# Side-chain requirements of a minibinder for a Shewanella transcription elongation factor

A proline stands where a polar loop turns into a helix on this transcription elongation factor from Shewanella, close to a patch of nonpolar strand residues. The surface around it is the target of a 75-residue, three-helix minibinder. All complexes described here are models, and the binding outcomes are predictions drawn from them rather than measurements.

Target sequence: MSRNKASLQQQIIEVLNQLQSVAKQAANQAHVTATHSESIARSKYETFGLEASYLAHGQTHRVAQLQQDIRTIGAMPVCHYTEDDAIDIGALVFVEDQAQMVQALFVSPCAGGVKVSFDCTLFDTDLAVNEVMLITPQSPLGQALMGQYLDEPLTIQLGNSCKLLEIIAVF

Starting binder: QNYYNFPLLDEFQGIAAFLATLVKSEEELEEVEEDLVDWFKEQLEKEIEDEEEKEKLIFNFRFFLKEYFKDYKNR

The two are predicted to dock like this:
């Protein structure tokens, strides 16, 4: 049980490392373009270098953000949640909509929106879900989940809209 | 396509895709779209002071919603 949650957290870190590697490659390519364009920009084509430098800066910021995310998640304890626990950071939550579609959500302090491939039948053979999405407590979905328990109705308020979900499992 | 990868944008795009599966009509879809944009703006106001950066992020999010929601018009 705790081995599966630890494996999930390791897979999250692996995905973040992969995303960071991609961002580093993109930053390096934009930097190479910017350096070449700076040589050209000392002549008549100044705009190419500026745009490439701006893009290189954005990717460098993403690399730094991912490094912080990796450190934050890497320092997390492996949490175990049961039906008696209020959902909080570290919980793996399975929700079912009215169409009986099931989604796995990991409550994370950071890196919201990141998707991780993981065989969730390792937690329960009836949970045929192969992807986990990270959500933060500050997001609309995270706000709806924080403090909830298994078997409580889950509502998501979107201005005048109210959507109903069911929390069917927590780990 | 989007060179500015901001974690809040990624999370809201994932949430938007999830919530869109709950929509039953084109009218409801438009309501959900506007609600999601309003939520996104509220979170941006808490995280980012630069108006130009906020405008770019809001534009990218609206573009994502419009592209994603095109599939519901074809159902």
């Amino acid at each position: 049980m705790s081995r599966n949650k630890a494996s999930l957290q390791q897979q999250i870190i692996e995905v973040l490392n992969q995303l960071q590697s991609v961002a580093k490659q993109a930053a390096n390519q934009a930097h190479v373009t910017a350096t070449h364009s700076e040589s050209i920009a000392r002549s008549k084509y100044e705009t190419f270098g500026l745009e490439a430098s701006y893009l290189a800066h954005g990717q460098t910021h993403r690399v730094a953000q991912l490094q912080q995310d990796i450190r934050t998640i890497g320092a997390m304890p492996v949490c175990h949640y049961t039906e008696d626990d209020a959902i909080d950071i570290g919980a793996l939550v399975f929700v079912e909509d009215q169409a009986q579609m099931v989604q796995a959500l990991f409550v994370s302090p950071c890196a919201g929106g990141v998707k991780v491939s993981f065989d969730c039948t390792l937690f329960d053979t009836d949970l045929a879900v192969n992807e986990v999405m990270l959500i933060t407590p500050q997001s609309p979905l995270g706000q709806a989940l924080m403090g909830q328990y298994l078997d409580e109705p889950l509502t998501i308020q979107l201005g005048n809209s109210c959507k109903l979900l069911e929390i069917i499992a927590v780990f | 396509q989007n060179y500015y990868n901001f974690p809040l944008l990624d999370e809201f795009q994932g949430i938007a895709a999830f919530l869109a599966t709950l929509v039953k009509s084109e009218e409801e879809l438009e309501e959900v779209e506007e609600d999601l944009v309003d939520w996104f703006k509220e979170q941006l106001e808490k995280e980012i002071e630069d108006e130009e950066e906020k405008e770019k992020l809001i534009f990218n999010f609206r573009f994502f919603l419009k592209e994603y929601f095109k599939d519901y018009k074809n159902r």

Each mutant is compared with its parent, the best design up to that point.

## 1. Positions 4, 11 and 15

Substituting Y to M at position 4, E to H at 11 and I to V at 15 in the binder is expected to lower affinity. In the parent, loop residue Y4 rests on target Y54, while on helix 1, E11 hydrogen-bonds to target T136 and S139 and I15 meets target L141. The mutant cannot be placed reliably, so no single cause emerges, and the parent stays.

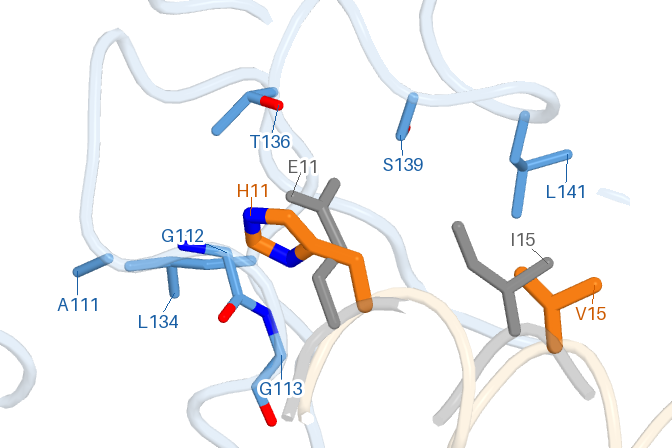
E to H at 11 and I to V at 15 are overlaid on the parent's pose near target T136, S139 and L141, with old side chains gray, new ones orange and target residues blue. Here and below, any dashes link polar atoms that lie close in one sampled model; the text follows the consensus of the predictions, so the two can differ.

## 2. Positions 3, 11 and 22

Introduced together, Y to N at position 3, E to L at 11 and L to W at 22 give a compromised predicted affinity. The parent's Y3 lies against target L55, and its L22 against target D97, K163 and L165. Leucine cannot reproduce the side-chain hydrogen bonds of binder E11, but any of the substitutions could be responsible. The mutant has no dependable pose and is dropped.

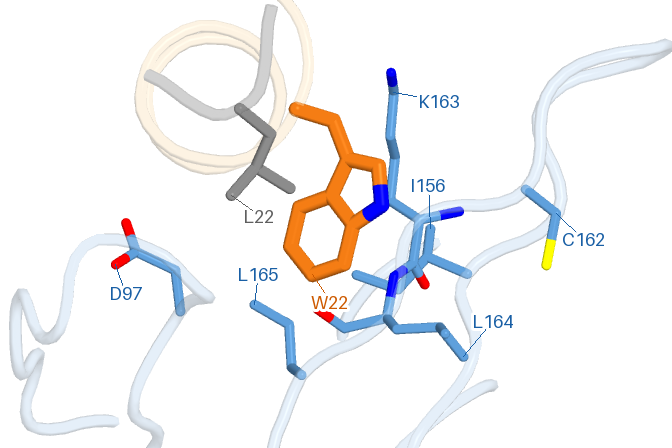
L to W at 22 is overlaid on the parent's pose beside target D97, K163 and L165.

## 3. Position 18

Engineered into the parent, F to N at position 18 greatly loosens predicted binding. The ring projects from helix 1 onto target V95, Q103, L141 and L165. Small, polar asparagine probably cannot cover this largely hydrophobic patch, and no convincing complex forms. F18 is retained.

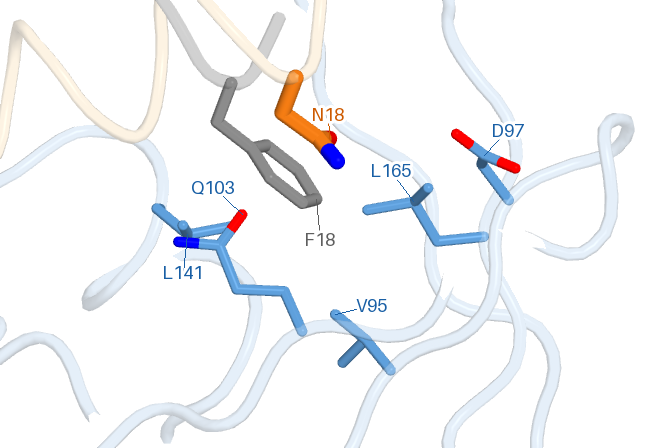
F to N at 18 is overlaid on the parent's pose among target V95, Q103, L141 and L165.

## 4. Position 19

L to F at position 19 is expected to leave the complex about as stable as before. This helix 1 position still touches target I156 and L158, and the ring also reaches target K163. Either hydrophobic side chain seems adequate, and L19 stays.

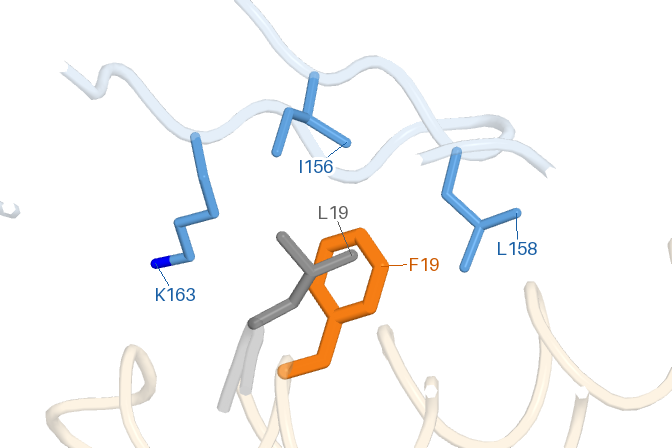
L to F at 19 is shown with target I156, L158 and K163.

## 5. Positions 5, 12 and 43

Substituting N to D at position 5, F to I at 12 and Q to Y at 43 is expected to leave affinity essentially intact. The binder shifts, and its loop residue 5 trades a hydrogen bond with target R62 for one with H61. Binder position 12 leaves target P140, and position 43 loses a glancing contact with target Q138. These contacts appear exchangeable, although opposing effects could cancel. The parent is kept.

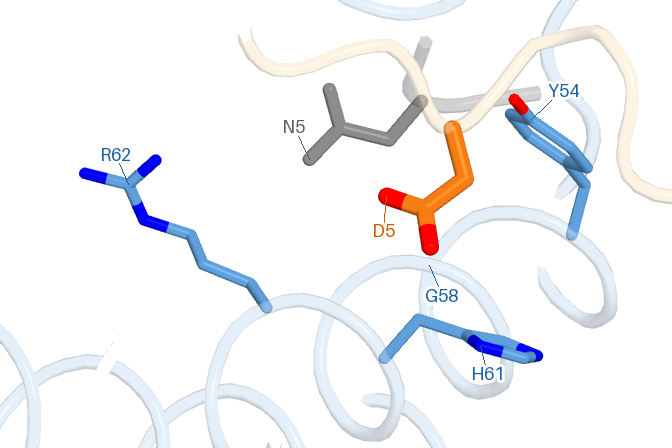
N to D at 5 is shown near target H61 and R62, with the parent overlaid on the new pose.

## 6. Position 11

Introduced alone, E to M at position 11 gives a severely compromised predicted affinity. The glutamate lies along target G112 and G113 and hydrogen-bonds to target S139 and to both backbone and side chain of T136. Methionine has similar reach but yields no reliable pose, which suggests that this loop needs polar partners. E11 stays.

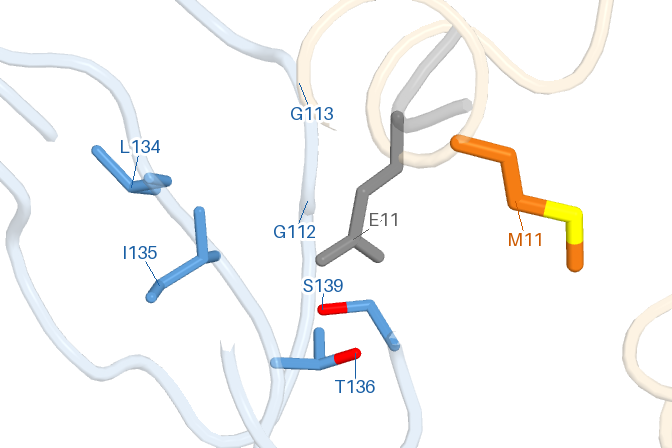
E to M at 11 is overlaid on the parent's pose near target G112, T136 and S139.

## 7. Position 22

Engineered into the parent by itself, L to W at position 22 loosens predicted binding. Leucine fits against target D97, K163 and L165, where an indole may be too bulky, though the mutant's placement is too uncertain to confirm this. The substitution, which may also have hurt mutant 2, is discarded.

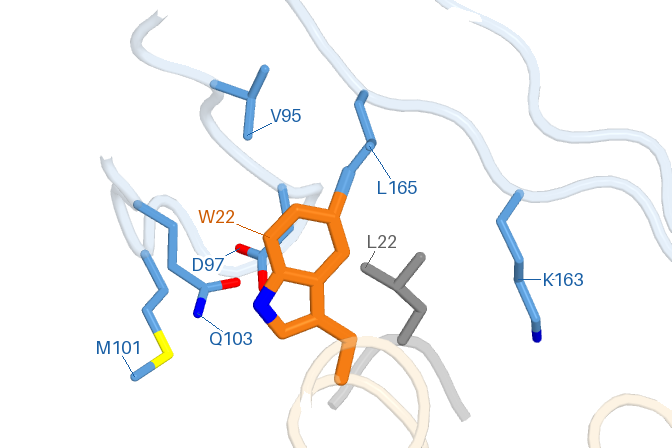
L to W at 22 is shown with target D97, Q103, K163 and L165.

## 8. Position 7

P to S at position 7 is expected to leave the strength of the complex roughly unchanged. The loop proline rests on target Q65, which serine only grazes. As the binder shifts, its Y4 leaves target Y54 while its F18 gains target L105 and M133, perhaps in compensation. P7 is retained.

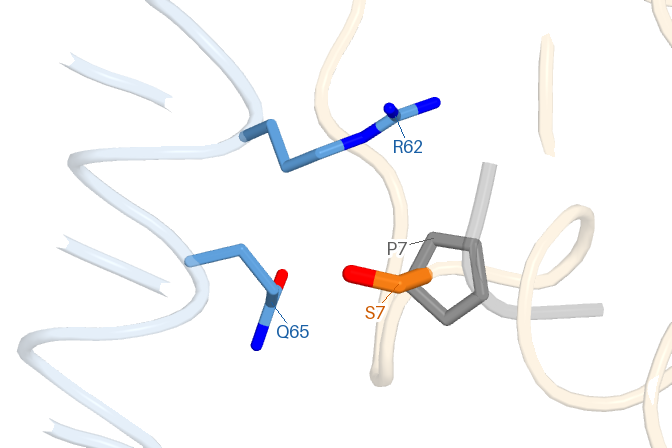
P to S at 7 is shown with target R62 and Q65.

## 9. Position 35

D to F at position 35 in the binder is expected to raise affinity. On helix 2, aspartate holds a charge against nonpolar target L158, whereas phenylalanine spans both L158 and P140, plausibly a better chemical match. The pose adjusts so that binder F18 reaches target L105, while binder F12 and W39 give up target P140 and L158, respectively. This mutant becomes the parent.

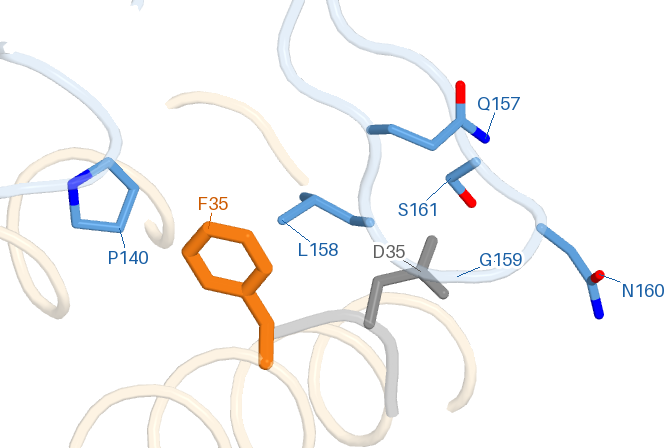
D to F at 35 is shown with target P140, L158 and G159.

## 10. Position 69

Introduced into the binder, F to L at position 69 gives an improved predicted affinity. Neither residue makes lasting contact with the target from this helix 3 site, so the contacts do not explain the gain. L69 is carried forward.

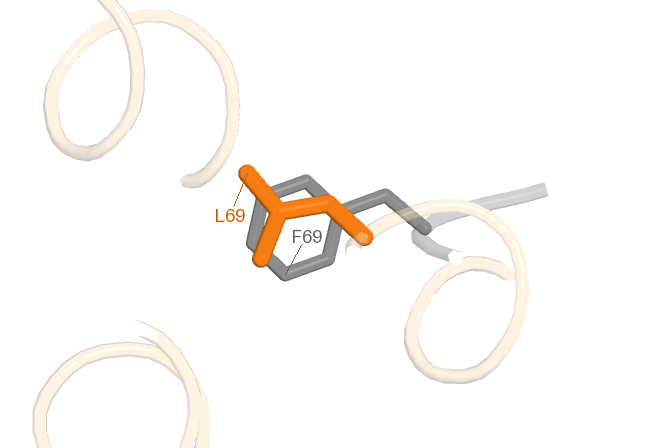
F to L at 69 is shown, with no target residue near enough to draw.

## 11. Position 14

Engineered into the parent, G to M at position 14 sharply loosens predicted binding. The helix 1 glycine only brushes target G113 and M133. Methionine presses on both and on target K115, but the binder moves and its T21 loses a hydrogen bond to target Q103. Glycine probably allows the helix a close approach, and it is kept.

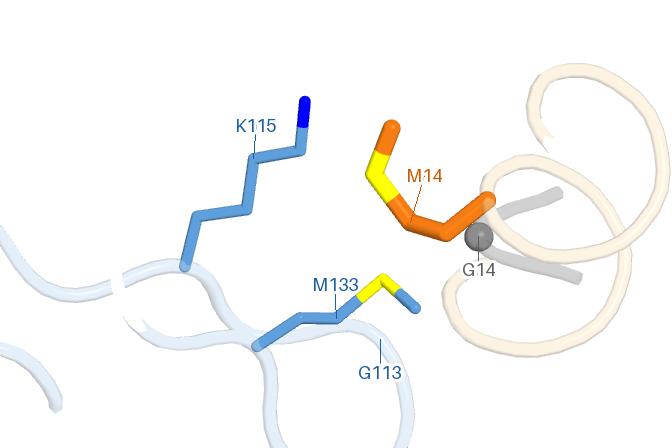
G to M at 14 is shown with target G113, K115 and M133.

## 12. Positions 10, 11 and 15

Together, D to E at position 10, E to D at 11 and I to Q at 15 are expected to strengthen the complex. Binder E10 preserves the salt bridge to target R62 and reaches target G113. The shorter D11 keeps a backbone hydrogen bond to target G112 but releases target T136 and S139. Where isoleucine simply touched target L141, Q15 hydrogen-bonds to that residue's backbone and to target S139, apparently taking over part of the glutamate's role.

In the shifted pose, binder F6 and L8 also engage target Q65. No substitution can be credited alone, and all three pass into the new parent.

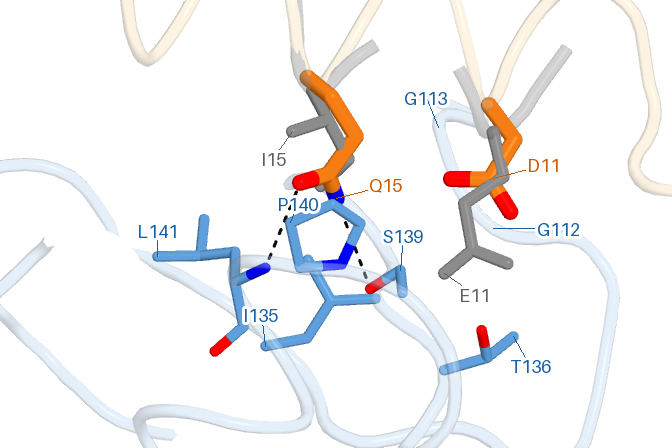
E to D at 11 and I to Q at 15 are shown with target G112, T136, S139 and L141.

## 13. Position 8

L to F at position 8 in the binder is expected to lower affinity. The loop leucine nestles against target Q65 and A111, whereas the larger ring finds no stable contact, perhaps because it fits poorly. The binder shifts, and although its D11 gains a hydrogen bond to target T136, its F6 backbone loses one to target Q65. L8 stays.

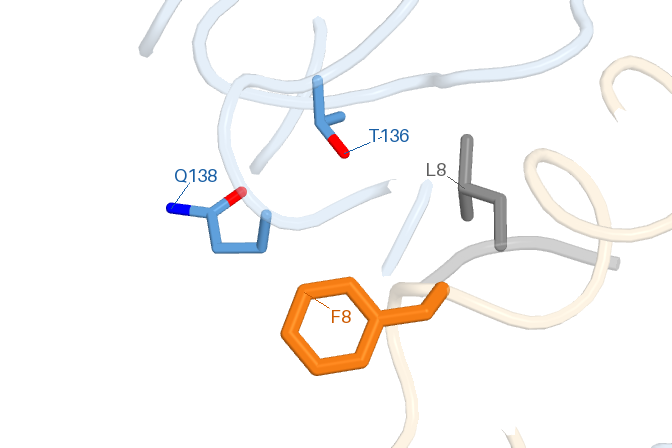
L to F at 8 is shown near target T136 and Q138, with the parent overlaid on the new pose.

## 14. Position 42

Introduced into helix 2, E to K at position 42 gives a compromised predicted affinity. Neither side chain consistently touches the target. Binder E31 loses its hydrogen bond to the backbone of target N160, while binder D71 gains a salt bridge to target K44. The charge reversal presumably acts indirectly and is not adopted.

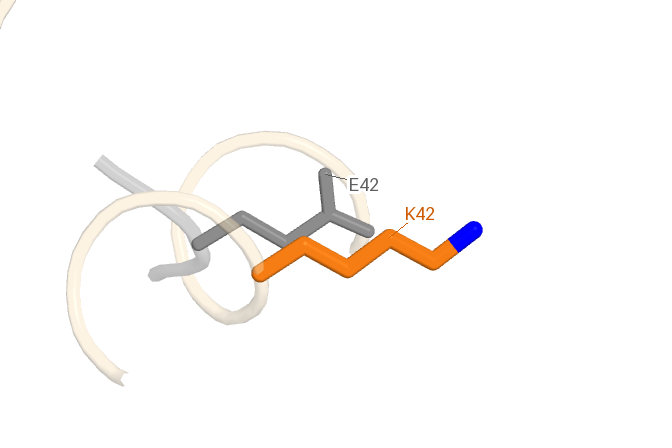
E to K at 42 is shown, with no target residue within drawing range.

## 15. Positions 22, 64 and 67

Engineered into the parent, L to P at position 22, F to R at 64 and E to Y at 67 loosen predicted binding. Proline, which may distort helix 1, exchanges target D97, K163 and L165 for Q98 and A99. On helix 3, arginine forfeits the contact of F64 with target L50, and position 67 remains unengaged. The displaced binder also loses its salt bridge to target R62. These effects cannot be separated, and the parent stands.

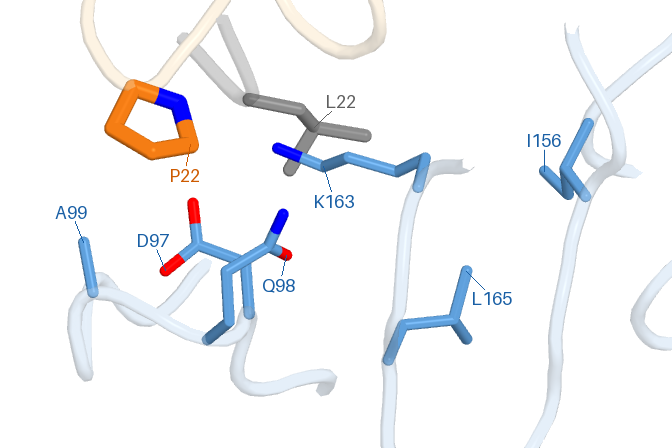
L to P at 22 is shown with target D97, Q98, A99 and K163.

## 16. Positions 3, 18 and 31

Y to W at position 3, F to S at 18 and E to R at 31 are expected to weaken the complex greatly. The parent's Y3 now has no stable partner, but its F18 covers the hydrophobic patch and its E31 hydrogen-bonds to target N160 and S161. No trustworthy pose results. Mutant 3 makes the lost ring a likely cause without clearing the other substitutions, and none is kept.

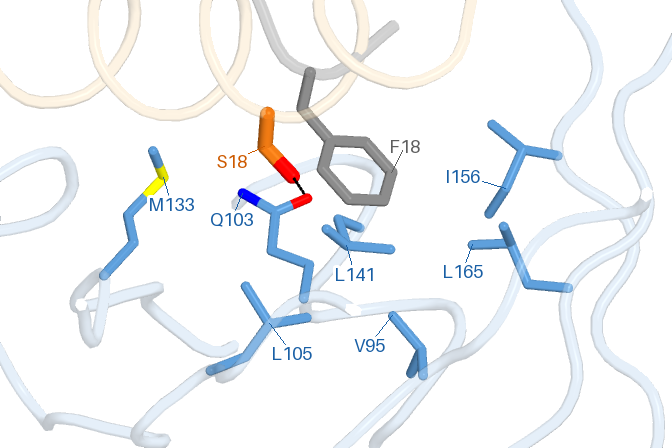
F to S at 18 is shown among target V95, L105, M133, L141 and L165.

## 17. Positions 10, 11 and 35

Substituting E to D at position 10, D to E at 11 and F to D at 35 is expected to lower affinity steeply. With these starting residues restored, binder E11 regains target T136 and S139, but position 35 loses target P140, and binder F6 and L8 leave target Q65. Removing the ring probably contributes, given mutant 9, although its share is not isolated here. The parent is retained.

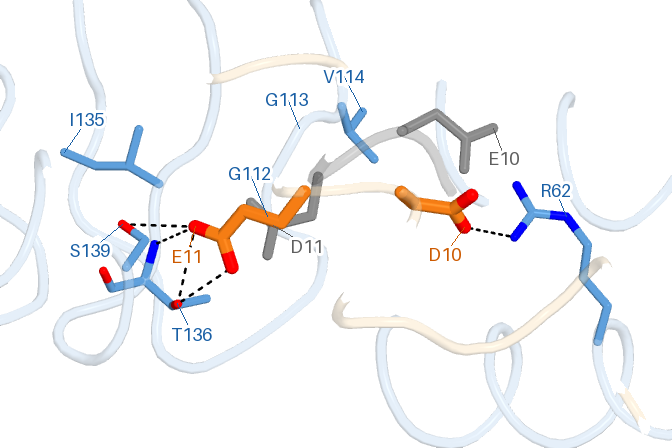
D to E at 11 and E to D at 10 are shown with target R62, G112, T136 and S139.

## The resulting design and what the target favors

The best design overall is mutant 12: QNYYNFPLLEDFQGQAAFLATLVKSEEELEEVEEFLVDWFKEQLEKEIEDEEEKEKLIFNFRFFLKEYLKDYKNR

It carries D to E at position 10, E to D at 11, I to Q at 15, D to F at 35 and F to L at 69. Its interface is modelled with confidence, and its predicted binding is far better than that of the starting binder.

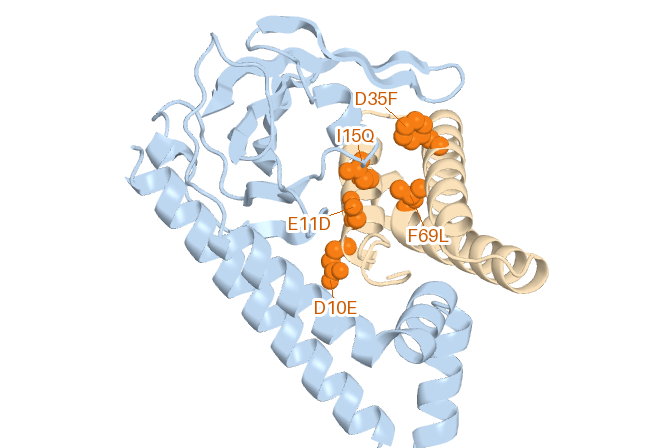
The final complex is shown with the target pale blue, the binder pale orange and the side chains that differ from the start as orange spheres.

The predictions favor a hydrophobic center, with binder F18 on the patch around target V95, L141 and L165, and binder F35 across target P140 and L158. Beside them, binder position 19 accepts leucine or phenylalanine, and positions 8 and 22 do best with leucine. Polar contacts complete the interface: acidic residues at binder positions 10 and 11 face target R62 and G112, and the best combination tried is E10 and D11 with Q15 bonding to target S139 and the L141 backbone.

The predictions disfavor small polar residues at binder position 18, methionine in place of the acid at 11 or the glycine at 14, larger aromatic residues at 8 or 22, and lysine at 42. Added bulk appears useful where it covers nonpolar target surface without pushing helix 1 out of place.